An arginine stood out at this site on the PadR N-terminal domain-containing transcription regulator from the Terrabacteria group, a long, charged side chain on a helix that otherwise offered the binder alanine, glycine and leucine. A second helix and the loop near the N-terminus supplied most of the remaining surface.

The target sequence was: MARTMSEPTYFILAALLDGPSHGYGVIKLAEQESGGRVRLAVGTLYGALDRLAGAGLVELDREETVQGRPRRYYRITPAGREAVTAEAERMRQAARAVTRRISPRTAQA

The starting nanobody was: QLQLVESGGGLVQAGGSMRLSCAASRNVETLVVGWHRQAPGKQRELVAKIYLELTDYADSVKGRFTISRDNTKNTVYLQMNSLKVEDTAVYYCAALSLNPLELYWGQGTQVTVSS

Every structure and every effect on binding described here was computed, not measured. Numbering is sequential along each chain and follows no antibody scheme.

At the start, the binder's CDR3 laid L96, L101 and L103 around that arginine, target R51, while its L98 and N99 ran alongside target M5 and S6. From CDR2, K49, Y51 and L54 reached the helix bearing target A79, E82 and A83. In CDR1, T30 met target R3 and V32 met target A55 and L57, and framework H36 hydrogen-bonded to the backbone of target G54.

Round 1 introduced L98R in CDR3, and the predicted verdict was an impaired binder. The leucine had rested against target M5 while its backbone hydrogen-bonded to that of target S6. The arginine variant could not be placed reliably, but a charged group would plausibly be a poor partner for methionine.

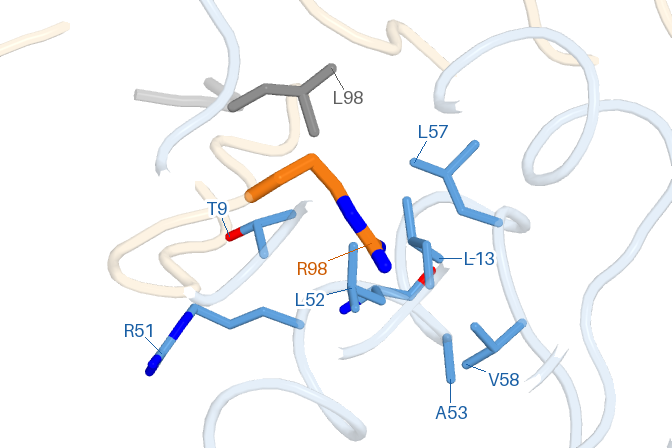
L98R laid onto the earlier pose near target T9, R51, L52 and L57, with the old side chain gray, the new one orange and target residues blue. The close-ups each come from a single predicted structure, whose polar contacts are dashed; the text counts only contacts that most of the models share.

In round 2, where L96F and E102K were made in CDR3, computed affinity slipped. Binder L96 had nestled among target R51, L52 and A55, whereas E102 only grazed R51. No trustworthy pose emerged. A crowded ring or a lysine beside the arginine could each have been responsible.

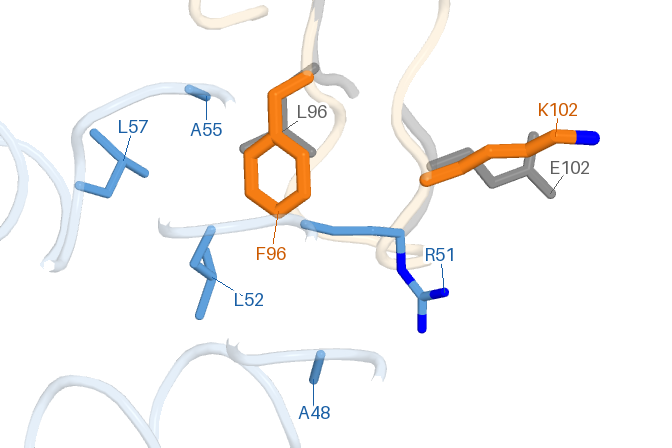
L96F and E102K laid onto the earlier pose, with target R51, L52 and A55.

Round 3 tried L54Y in CDR2, and affinity was estimated to be close to that of the working design. Tyrosine leaned on target E82 just as leucine had, so the larger side chain apparently found nothing more to hold. Leucine stayed.

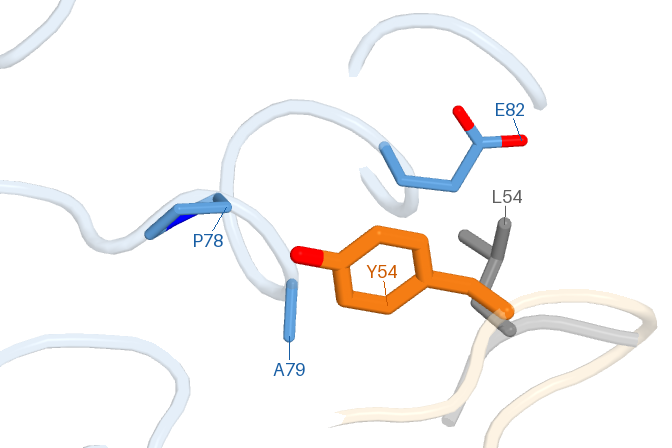
L54Y beside target P78, A79 and E82.

When round 4 applied Y51L in CDR2 and N99D in CDR3, predicted binding went down. Binder Y51 had covered target A83, and N99 had lain against target M5 and S6. The variant's position was uncertain, and the effect of losing the ring could not be separated from that of adding a charge.

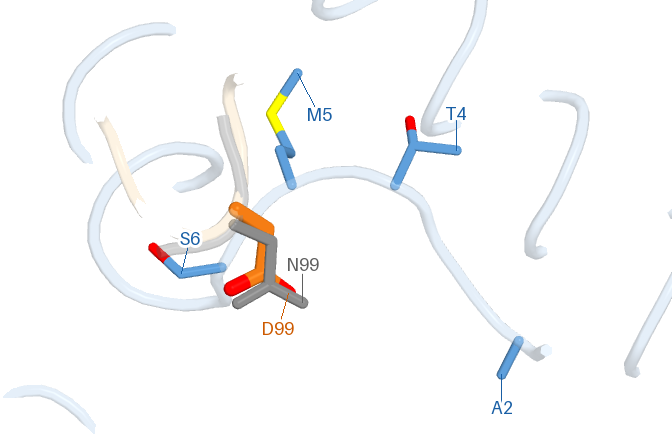
N99D with target A2, T4, M5 and S6.

In round 5, L103D appeared to compromise modelled binding. This CDR3 leucine had packed against target R51 and G54. Aspartate might seem a natural partner for arginine, but no convincing complex formed. My inference is that the position was using the nonpolar stem of R51, which a short carboxylate would cover poorly.

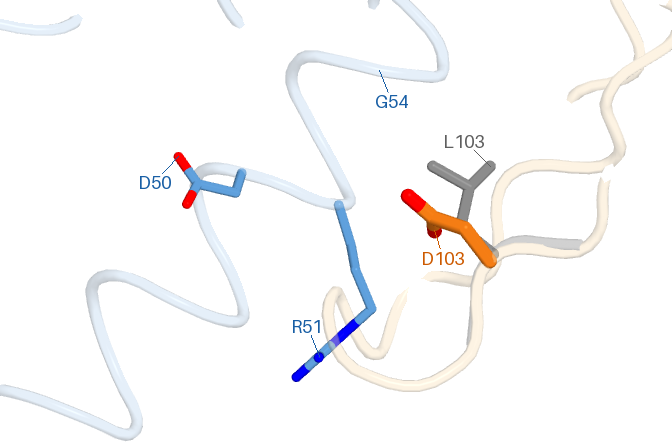
L103D laid onto the earlier pose, with target D50, R51 and G54.

Round 6 made T30V in CDR1, and the prediction was a weaker binder. Threonine had touched target R3, and the valine variant had no dependable placement. The two residues are nearly the same size, so the hydroxyl may have suited these polar surroundings better than a methyl.

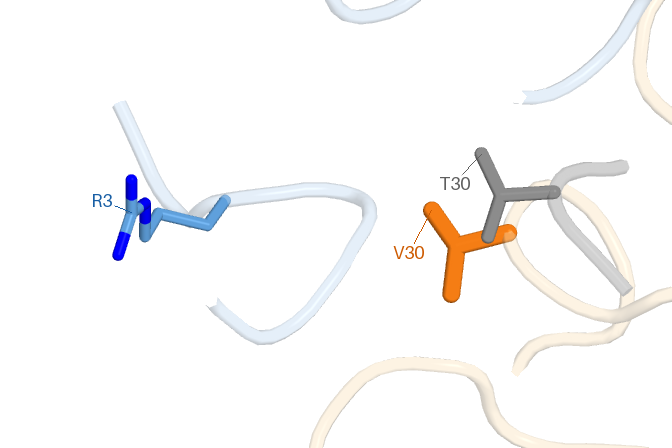
T30V next to target R3.

With Y51W in round 7, expected affinity fell. The binder's tyrosine had sat against target A83, and where tryptophan would sit remained unresolved. Alanine lets a ring come close to the helix, and the broader indole may not have fitted the same way.

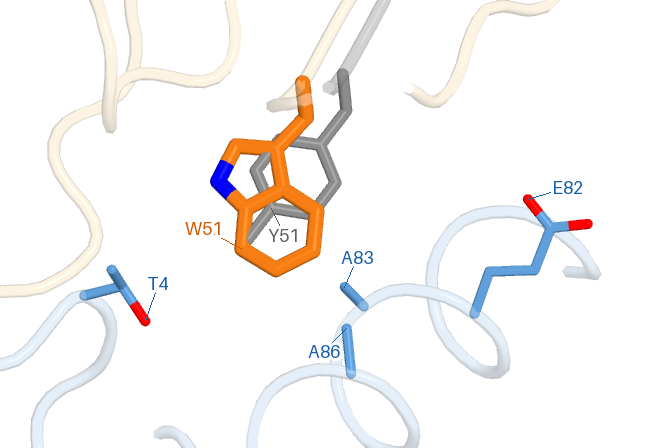
Y51W with target T4, E82, A83 and A86.

Round 8's L98I variant was estimated to bind less tightly than the working design. Leucine's contact with target M5 and its backbone bond to S6 gave way to an uncertain pose. Isoleucine is similarly greasy but branches next to the backbone, which suggests that shape mattered as well as polarity.

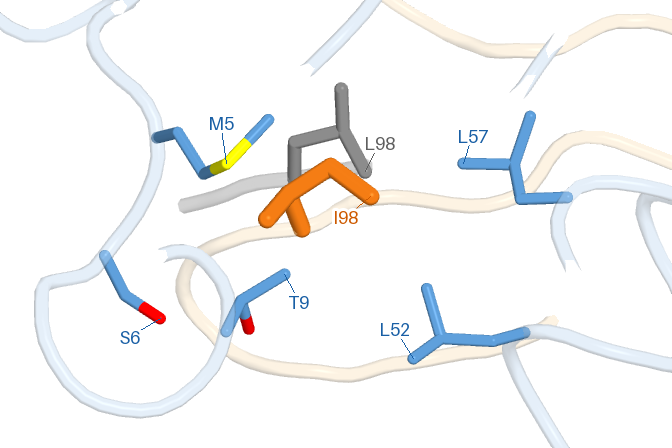
L98I laid onto the earlier pose, with target M5, S6 and T9.

Once Y51V was applied in round 9, computed binding went down. The variant could not be docked with confidence, and valine was perhaps too short to replace the ring over target A83. Taken with tryptophan, this pointed to a fairly specific fit for tyrosine.

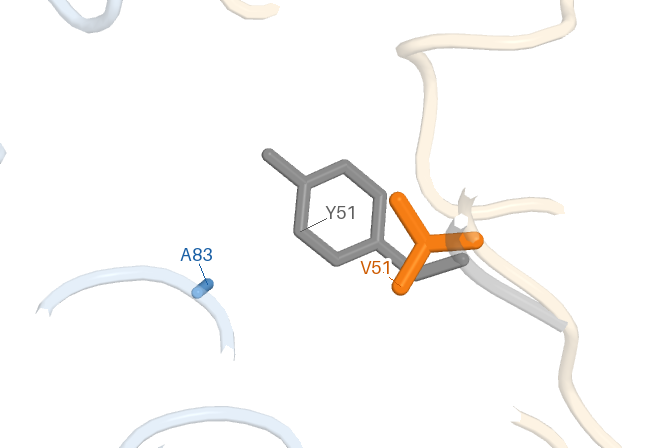
Y51V laid onto the earlier pose, facing target A83.

In round 10, N99E appeared to weaken predicted binding. The binder's asparagine had fitted against target M5 and S6, while the glutamate variant yielded no reliable contacts. Added length or charge may have been awkward so near the target's backbone.

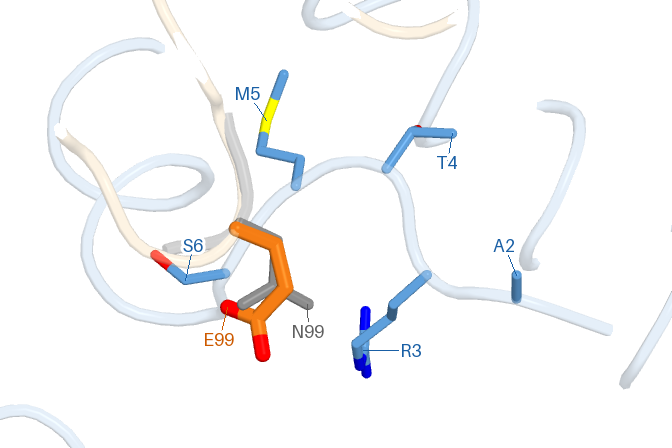
N99E alongside target R3, T4, M5 and S6.

Round 11 brought L52M in CDR2, and the computed verdict was an improved binder. The binder's L52 had only brushed target A86, and methionine made no consistent contact with the target, so the contacts do not explain the gain. This variant replaced the starting sequence as the working design.

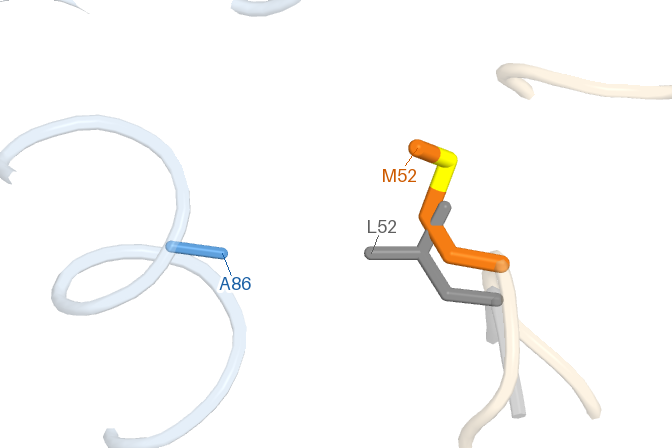
The binder's L52M mutation, shown with target A86.

In round 12, where T30A and L101V were made together, modelled affinity dropped sharply. In the working design, CDR1's T30 lay against target T4, and CDR3's L101 fitted among target A48, R51 and L52, with a hydrogen bond from its backbone to R51. The variant found no secure pose. I suspect the shortening of that well-surrounded leucine, but neither mutation was tested alone.

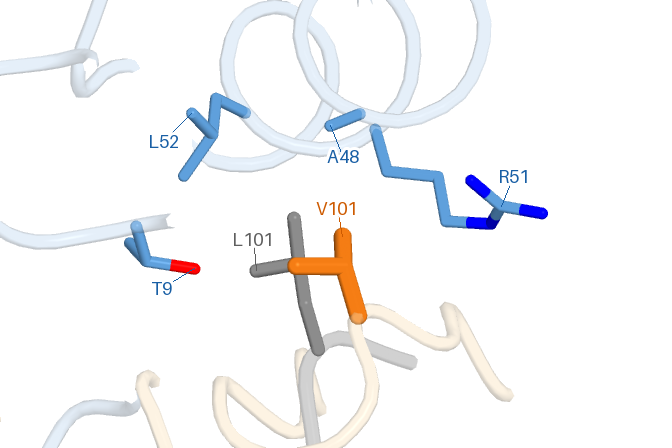
L101V among target T9, A48, R51 and L52.

Round 13 paired M52G with L54F in CDR2, and affinity was estimated to be higher than that of the working design. Glycine, like methionine, had no lasting target contact. Phenylalanine, however, spread across target P78, A79 and E82, where leucine had met only E82. A ring against proline and alanine is attractive packing, yet tyrosine had gained nothing here earlier, so glycine may have helped by letting the loop adjust. Both mutations were carried forward.

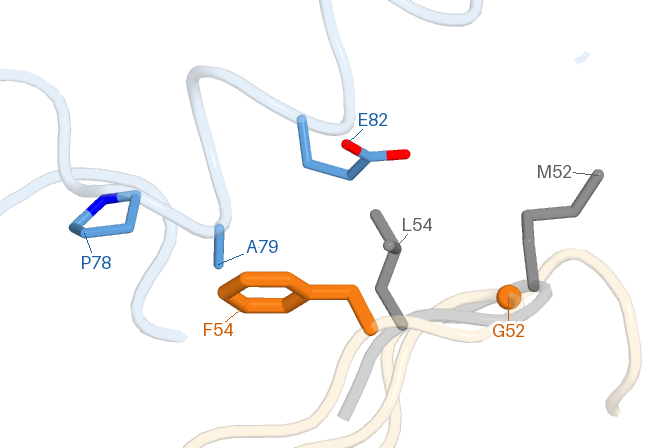
L54F and M52G with target P78, A79 and E82.

When round 14 applied N99E to this new working design, predicted binding went down. This time the contacts could be read: glutamate kept asparagine's packing against target M5 and S6 and added a hydrogen bond to the S6 backbone. That bond perhaps could not repay the cost of drawing a carboxylate partly out of water.

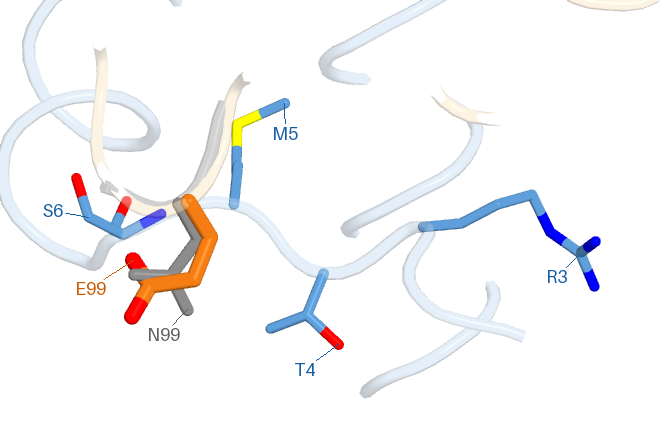
N99E beside target R3, T4, M5 and S6.

Round 15 revisited L98I, which appeared to compromise computed binding severely. Leucine had still held target M5 and the backbone of S6, and the isoleucine variant again could not be positioned with any assurance. The apparent need for leucine's shape had survived the changes in CDR2.

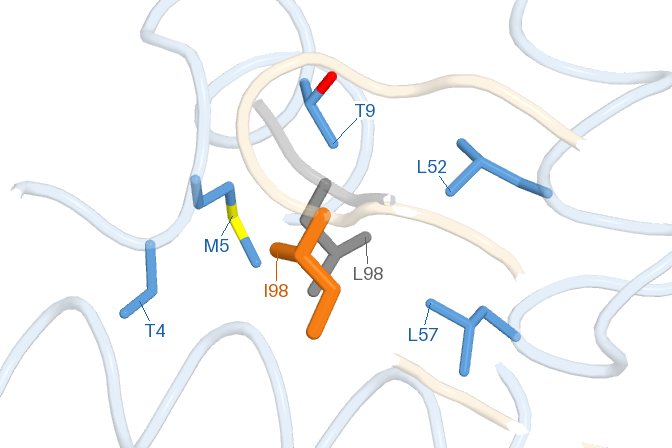
L98I laid onto the earlier pose, with target T4, M5 and T9.

Round 16 combined N99S and E102S in CDR3, and the predicted verdict was a greatly impaired binder. Binder N99 had packed against target M5 and S6, E102 had lightly touched target R51, and the variant's placement was unclear. Lost packing, a lost negative charge near the arginine, or a changed loop shape might each have contributed.

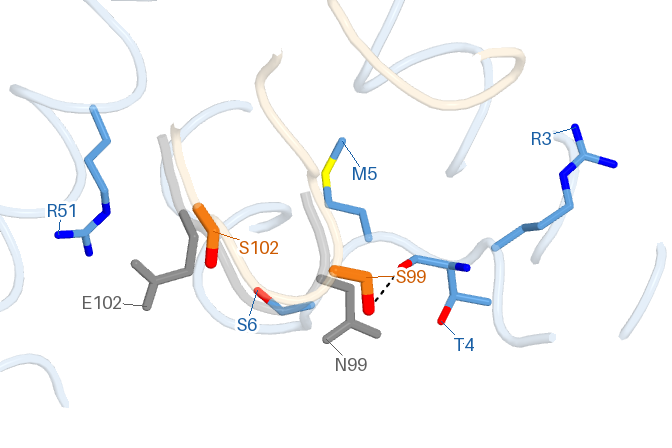
N99S and E102S with target M5, S6 and R51.

With K49L in round 17, modelled affinity climbed steeply. This CDR2 lysine had lain against target G56 and A79, neither of which could answer its charge. Leucine kept only A79, while binder L103 gained a contact with target A55. Removing a charge from this largely nonpolar patch probably let the surfaces settle together better. The mutation joined the working design.

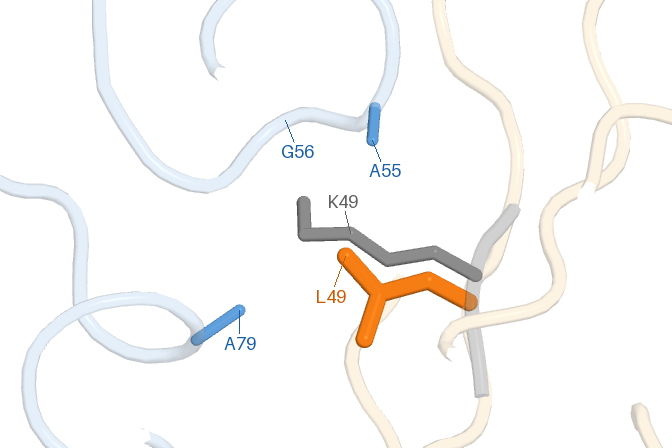
K49L with target A55, G56 and A79.

Round 18's L49T variant had an estimated affinity lower than that of the working design. Where leucine had pressed on target A79, threonine merely skimmed A55 and A79, and binder L103 lost its contact with target A55. Being uncharged was seemingly not enough without nonpolar reach.

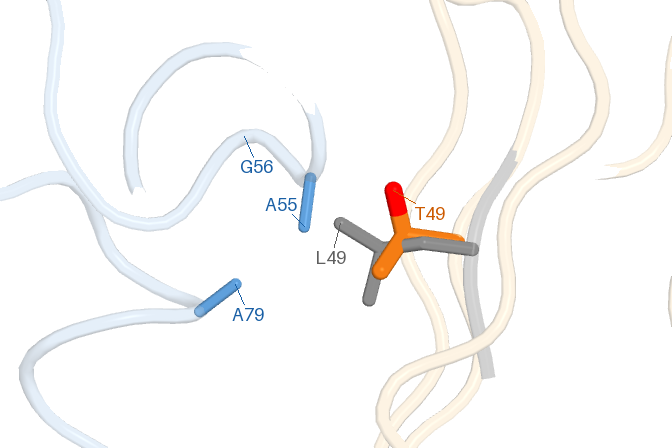
L49T with target A55, G56 and A79.

When round 19 applied V28I in CDR1 and L49K in CDR2, predicted binding went down a long way. Neither valine nor isoleucine at binder position 28 engaged the target steadily. Lysine returned to target G56 and A79, and binder L103 again let go of target A55. This mirrored round 17, making lysine the likely cause, although V28I may have contributed.

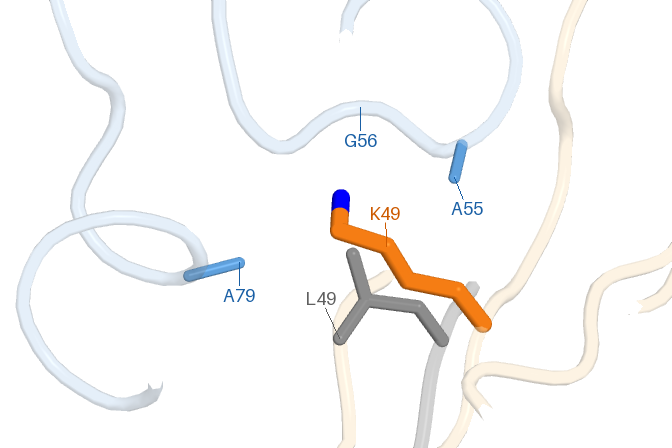
L49K with target A55, G56 and A79.

The best design overall was the one from round 17, which differed from the start by K49L, L52G and L54F. It was predicted to bind far better than the starting nanobody, with a confidently modelled interface.

Its sequence was: QLQLVESGGGLVQAGGSMRLSCAASRNVETLVVGWHRQAPGKQRELVALIYGEFTDYADSVKGRFTISRDNTKNTVYLQMNSLKVEDTAVYYCAALSLNPLELYWGQGTQVTVSS

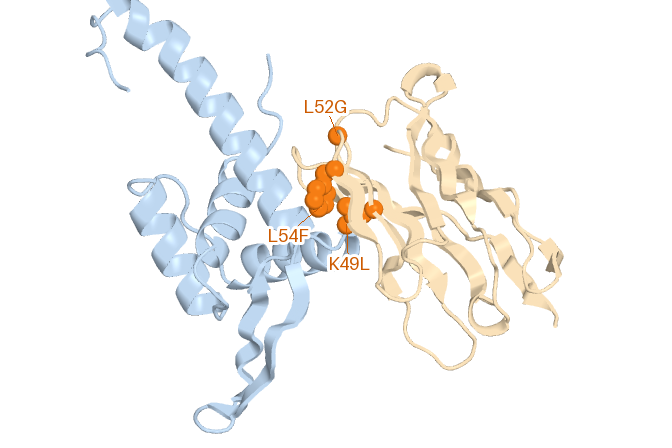
The whole final complex, with the target pale blue, the binder pale orange and the side chains that differ from the start as orange spheres.

Taken together, the predictions favored a binder that met this target mostly with nonpolar side chains, even around its arginine. Binder L96, L101 and L103 surrounded target R51 and covered the neighboring helix surface, with binder V32 on target L57. Along the target's N-terminal loop they favored leucine at binder position 98 and neutral asparagine at 99, both against M5 and, in the final complex, hydrogen-bonded to the backbones of target S6 and R3 respectively. In CDR2 they favored leucine at 49 against target A79, tyrosine at 51 over target A83, and phenylalanine at 54, accompanied by glycine at 52, across target P78, A79 and E82.

They disfavored the charged residues tried at binder positions 49, 98, 99 and 103, along with threonine at 49, isoleucine at 98, valine at 30, and tryptophan or valine at 51. The case for keeping binder L96, L101 and E102 was less direct, since each changed only alongside another mutation. Every variant that altered CDR3 was predicted to bind worse, and all the predicted gains came from CDR2, the largest from replacing a lysine with leucine opposite an uncharged patch.